Designing a minibinder against bacterial holo-[acyl-carrier-protein] synthase

A tryptophan marks the site studied here on bacterial holo-[acyl-carrier-protein] synthase. It lies next to a glycine-containing loop, on a largely helical surface that mixes hydrophobic side chains with arginines. The binder has 74 residues and four helices. All structures and outcomes below are computed, so even plausible effects on binding remain unmeasured predictions.

Target sequence: MAVSGVGVDLVQVKRIEAMFNRFPDRVRNRIFTSAEVEFCEGIAGKYLSYAGRFAAKEAFAKALGTGLRGVIGWQEIEICDNERSRPTIKVKGRAQEYLGKRKVHLSITHLPDYAAAVVVIED

Starting binder sequence: DDEDEGAIPILAVILRQEIIGGDPDDAKEMVKSLKKKVVKRLIKETESDKKRAEKAGNKYAVKVADELLKILKS

Structure prediction before any mutation:
Amino acid sequence: MAVSGVGVDLVQVKRIEAMFNRFPDRVRNRIFTSAEVEFCEGIAGKYLSYAGRFAAKEAFAKALGTGLRGVIGWQEIEICDNERSRPTIKVKGRAQEYLGKRKVHLSITHLPDYAAAVVVIED
Amino acid sequence: DDEDEGAIPILAVILRQEIIGGDPDDAKEMVKSLKKKVVKRLIKETESDKKRAEKAGNKYAVKVADELLKILKS
Repeated sequence: MAVSGVGVDLVQVKRIEAMFNRFPDRVRNRIFTSAEVEFCEGIAGKYLSYAGRFAAKEAFAKALGTGLRGVIGWQEIEICDNERSRPTIKVKGRAQEYLGKRKVHLSITHLPDYAAAVVVIED
Repeated sequence: DDEDEGAIPILAVILRQEIIGGDPDDAKEMVKSLKKKVVKRLIKETESDKKRAEKAGNKYAVKVADELLKILKS
């Protein structure tokens, strides 16, 4: 078993909140899946949760490799909360094609003003 | 403190997602609402991303970056 990619990202919560306020429909429709929006809107501290998901998607794109960051469809990446364990990543479409059969590991941590995510892709 | 300016990396992601999965006219509309200083910063960010895509040999990423640059510079 070998690590084939690693990605890390930090996201300021207030920057995510600002983009929701400035471009609400675009953020909802282009960045997050409907399931992610439904989950985040149902909890306290929603912008921290949105920031974590943004960081996770960015970290995933980084882990896939140089040059893929700007072209992965973010609607094709969904961060899924599991009530009993840490969140997971579900991918489809072009993101799945780039990922292939490799396994993806995700960890998200939340601070008062930031969310951070690390993604590890292993063969 | 201009919130758009502080969120350049996030704005860049939104704009690219409009091109990849949406209508380029939606990206044009978004750019029209941005201050010139923000647009200049987005051009610089996009040119940097294009260089990385070229080094990686990713033609599709280069094409998306070029399309965004055309919109930002228009």

The binder's first helix runs across the site, from target Arg15 and Met19 to Trp74. Its second helix lies by target Phe23 and Arg26, and its fourth meets target Val71. Each variant is compared with the working design, the best obtained up to that point, and every mutation is in the binder.

1. With E3S and M30Y together, predicted binding is greatly reduced. Binder Glu3, in the first helix, originally touches target Ala18, while binder Met30, in the second, rests against target Phe23 and Arg26. The variant cannot be placed reliably on the target. A rigid tyrosine may fit poorly where flexible methionine lay, but the two mutations cannot be judged separately.

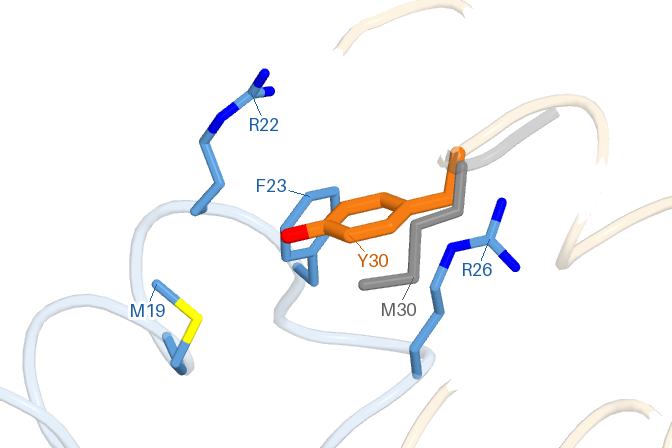
M30Y, laid onto the earlier design's pose near target Met19, Arg22, Phe23 and Arg26, with the old side chain gray, the new one orange and target residues blue. Each close-up shows one of several predicted models, with close polar atoms joined by dashes; the description keeps to bonds found in a majority of the models.

2. S33T leaves predicted binding essentially unchanged. In the binder's second helix, threonine preserves serine's backbone hydrogen bond with target Arg22 and adds another hydrogen bond to that residue. The addition brings no evident advantage, and serine stays.

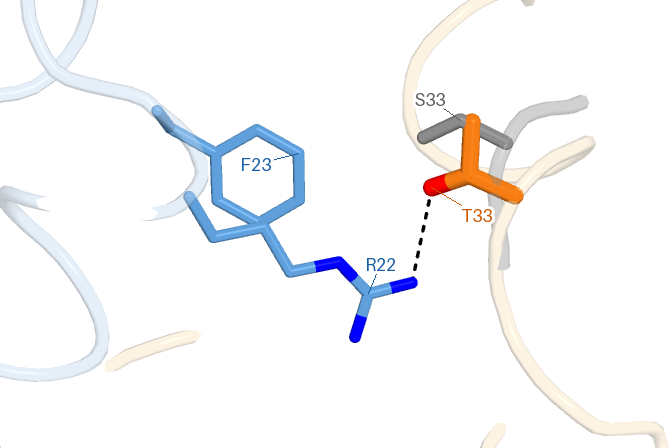
S33T beside target Arg22 and Phe23.

3. The E18V variant is expected to be a much weaker binder. Glu18, in the binder's first helix, lies against target Arg26 and Arg30 and forms salt bridges with both. With valine, no dependable pose emerges. The mutation removes a charge and also introduces a β-branched side chain that suits helices poorly, so the cause is uncertain.

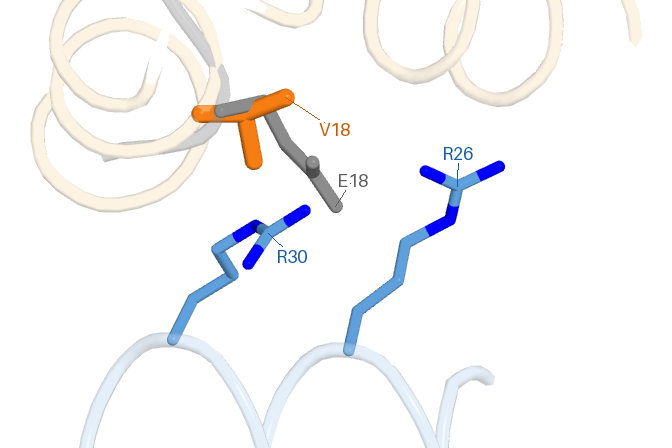
E18V, laid onto the earlier design's pose, with target Arg26 and Arg30.

4. Q17W is strongly disfavored by the calculation. Binder Gln17, also in the first helix, fits against target Ile31, Gly73 and Trp74 and hydrogen-bonds to the backbone of Ile72 and Trp74. Tryptophan yields no trustworthy complex, probably because its large ring cannot reproduce the bonds made by a slender amide.

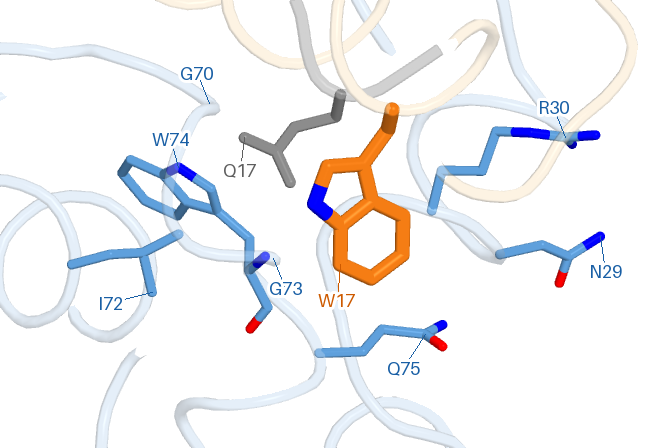
Q17W among target Arg30, Ile72, Gly73 and Trp74.

5. D66E has no appreciable predicted effect. Neither aspartate nor glutamate at this position in the binder's fourth helix makes lasting contact with the target, and the mutation is not retained.

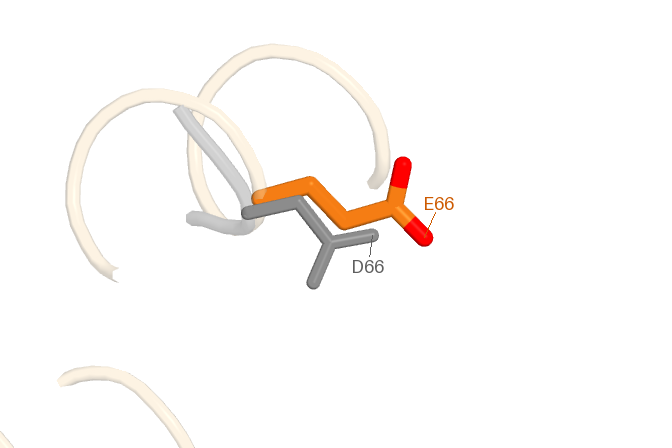
D66E, with no target residue close enough to be drawn.

6. Q17Y makes the design far less likely to bind, by the model. The pose again becomes uncertain once glutamine's hydrogen bonds to the backbone of target Ile72 and Trp74 are given up. Tyrosine's hydroxyl appears to be no substitute, and both aromatic results suggest a confined space with specific polar requirements.

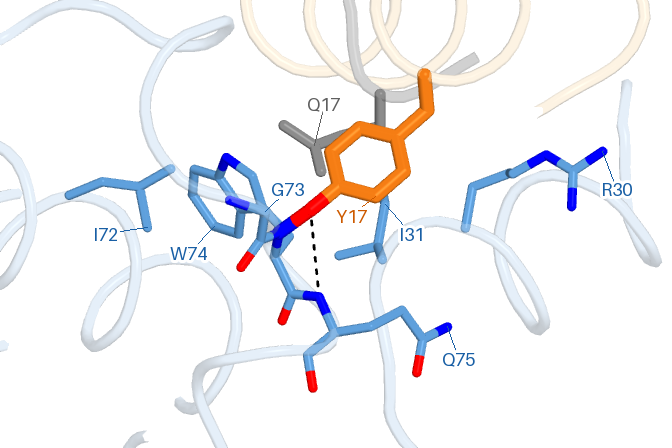
Q17Y among target Arg30, Ile31, Ile72, Gly73 and Trp74.

7. For E3K, predicted binding is about the same. Lysine touches target Ala18 as glutamate did, suggesting that charge matters little at this end of the binder. Elsewhere, binder Asp49 gains a salt bridge with target Arg69, while binder Asp26 loses one with target Arg30. The starting sequence remains the working design.

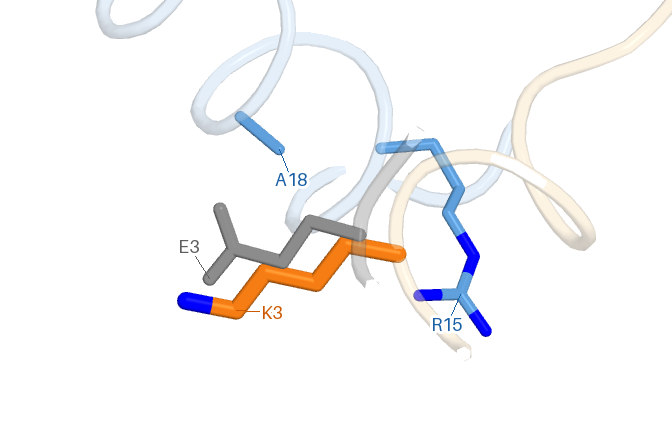
E3K near target Arg15 and Ala18.

8. The predicted effect of A7R is negative. Binder Ala7, in the first helix, nestles against target Arg15 and Met19. Arginine keeps these contacts and reaches target Ala18, but brings its positive charge close to target Arg22. Repulsion plausibly outweighs the extra packing, and alanine stays.

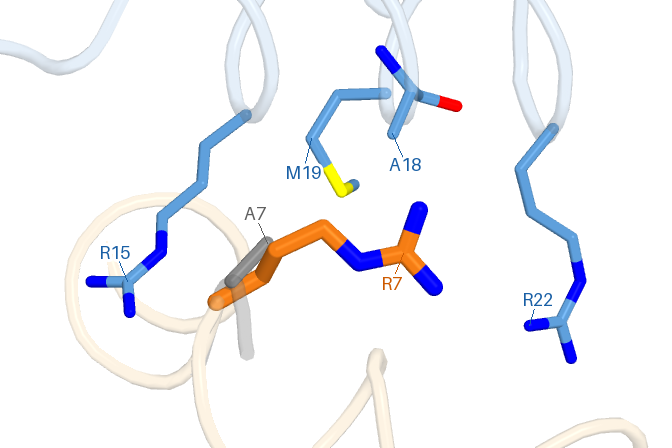
A7R with target Arg15, Ala18, Met19 and Arg22.

9. A53V is neither favored nor disfavored by the calculation. Alanine in the binder's third helix only grazes target Gly67, whereas valine sits firmly against it. This peripheral contact seems to offer little, and the mutation is not adopted.

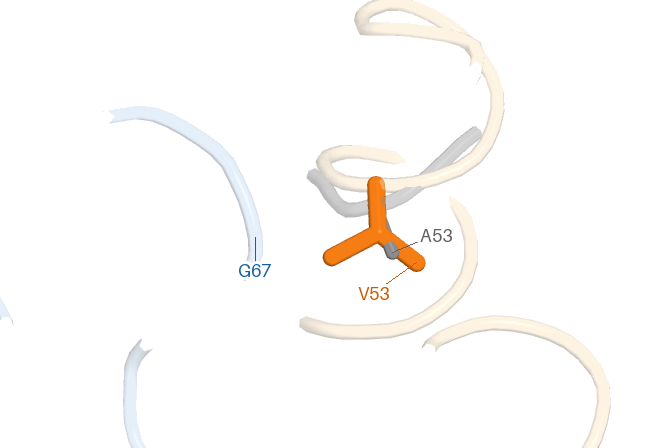
A53V next to target Gly67.

10. With E18A, predicted binding is improved. Binder Ala18 still touches target Arg30, although glutamate's salt bridges with Arg26 and Arg30 are gone. Binder Asp26 now pairs with target Arg26, binder Gln17 shifts its packing from target Ile31 to Arg30, and binder Val13 reaches Ile31. Some packing on target Arg15 and Met19 is lost. A small, helix-favoring residue may let the interface settle, which would suggest that valine's problem is shape more than missing charge. This variant becomes the working design.

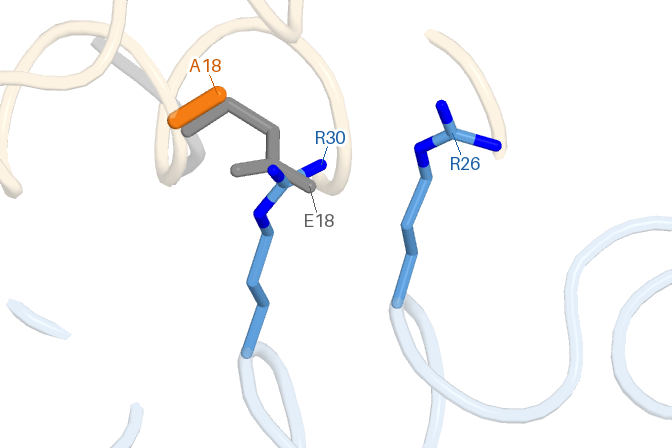
E18A facing target Arg26 and Arg30.

11. Adding L11I is expected to give a stronger binder. Leucine in the first helix touches target Met19 and Phe23, whereas isoleucine touches only Met19. Binder Asp23 gains a salt bridge with target Arg30, while other binder residues lose interactions with target Arg22, Arg69 and Val71. These contacts do not clearly explain the gain. L11I joins E18A in the working design.

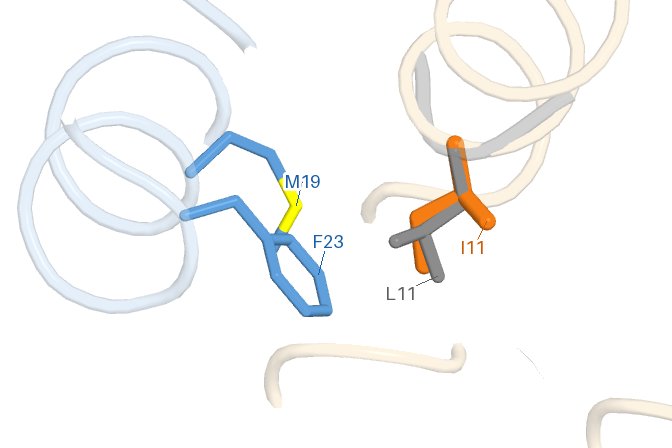
L11I beside target Met19 and Phe23.

12. The combination of I11L and R16K has a strongly negative predicted effect. Binder Leu11 regains target Phe23, and binder Lys16, in the same helix, lies against target Gly70 as arginine did. Contacts with target Arg69, Gly70 and Val71 also appear elsewhere, so the loss has no obvious structural explanation. Undoing L11I presumably contributes, and the size of the drop hints that lysine does too. Neither mutation is kept.

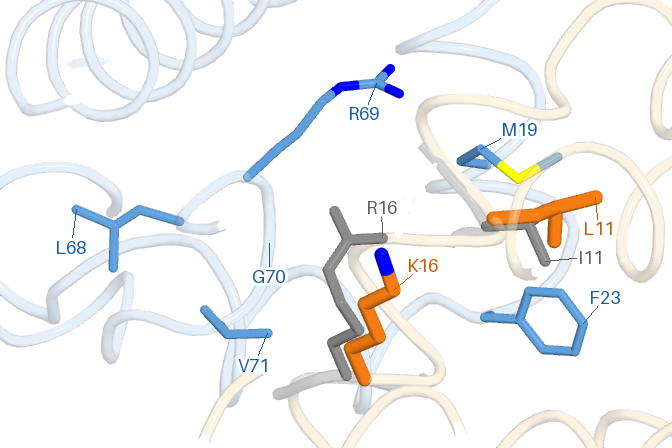
R16K and I11L, with target Met19, Phe23, Arg69, Gly70 and Val71.

13. A variant carrying P9G and A18E is expected to be a weaker binder. Glycine loses proline's faint contact with target Phe54 and may loosen the first helix. Binder Glu18 recovers its salt bridges with target Arg26 and Arg30, while binder Asp26 and Asp23 lose theirs with those same arginines. This exchange fits the earlier preference for alanine, although P9G may share responsibility. The working design stands.

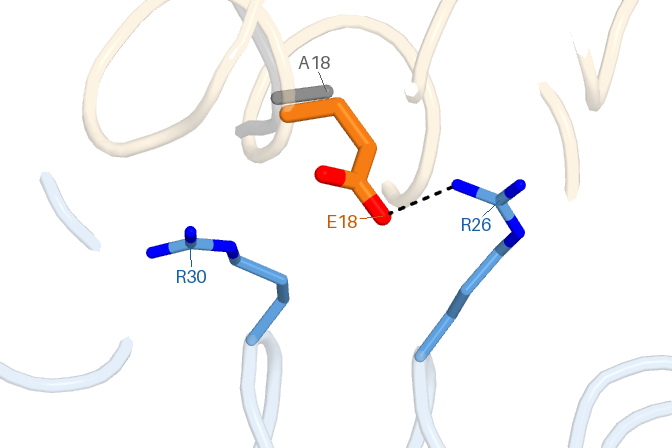
A18E facing target Arg26 and Arg30.

14. Predicted binding is effectively unchanged by R52K. Arginine in the binder's third helix sits near the like-charged target Arg69, whereas lysine rests on target Thr66. Binder Val64 also regains target Val71. Easing the apparent repulsion offers no clear benefit, so arginine is retained.

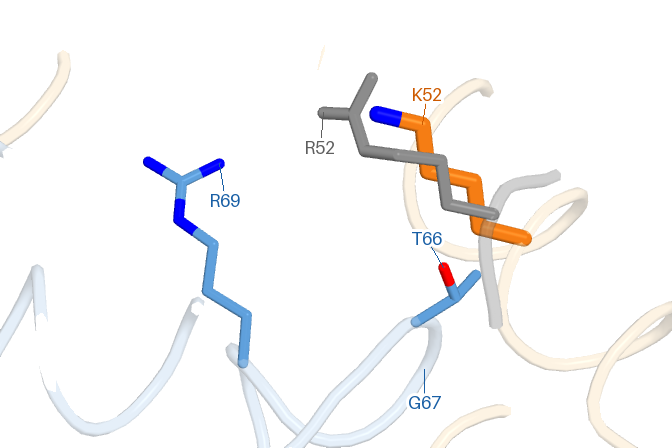
R52K near target Thr66, Gly67 and Arg69.

15. I10A is much less likely to bind, by the model. Binder Ile10, in the first helix, fills the space among target Arg15, Ile16, Met19 and Phe54, of which alanine reaches only Met19. Binder Ile11 and Ile14 pick up target Phe23, but binder Ala7 and Ile11 lose Met19, and binder Gln17 loses its hydrogen bond to target Ile72. Isoleucine appears to anchor the helix and is kept.

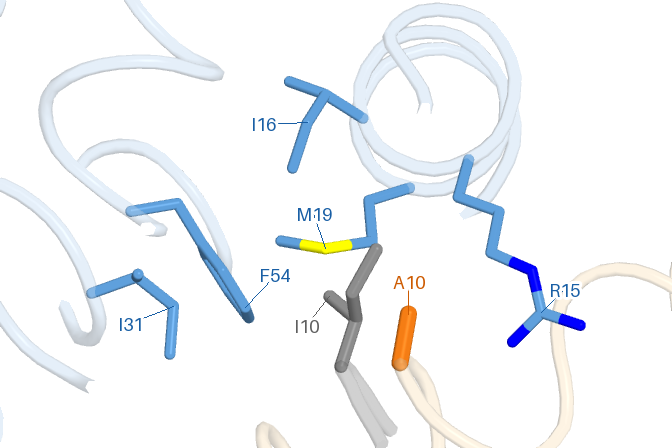
I10A among target Arg15, Ile16, Met19, Ile31 and Phe54.

16. Together, D4E and S33T are favored by the calculation. Binder Glu4, in the first helix, keeps aspartate's salt bridge with target Arg22, and binder Thr33 has a backbone hydrogen bond with the same arginine. Glutamate's longer reach may improve the geometry. S33T alone was neutral in the starting design, which points to D4E or the combination, but D4E is never tested alone. Both are carried forward.

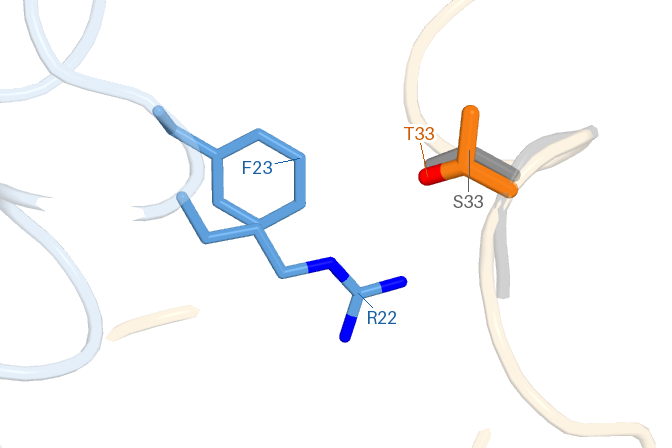
S33T with target Arg22 and Phe23.

The best design overall carries D4E, L11I, E18A and S33T. It is expected to be a much stronger binder than the starting design, and its interface is modelled with confidence.

Final binder sequence: DDEEEGAIPIIAVILRQAIIGGDPDDAKEMVKTLKKKVVKRLIKETESDKKRAEKAGNKYAVKVADELLKILKS

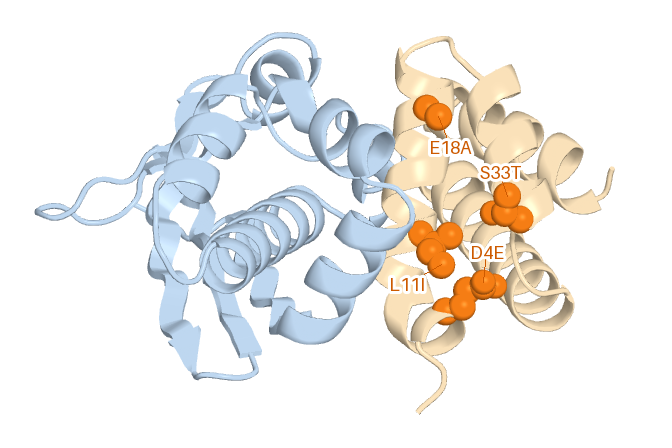
The final complex, with the target pale blue, the binder pale orange and side chains that differ from the start shown as orange spheres.

The predictions favor a binder whose first helix carries the interface. Position 10 calls for a substantial hydrophobic side chain against target Ile16, Met19 and Phe54, and position 17 for glutamine bonding to the backbone of target Ile72 and Trp74. Isoleucine is preferred to leucine at 11, and alanine suits 7 and 18. Binder Val13, Ile14 and Met30 extend the hydrophobic surface, while binder Ile20, Tyr60 and Val64 cover target Val71, although none of these is varied alone.

In the favored arrangement, target Arg22 meets binder Glu4 and Thr33, and target Arg26 and Arg30 are served by binder Asp26 and Asp23 from beyond the first helix. The calculations argue against aromatic rings at binder position 17, valine at 18, arginine at 7 and shrinking Ile10, and they give reason for caution in replacing binder Arg16 or Met30. The single mutations tried at 3, 52, 53 and 66 make little predicted difference.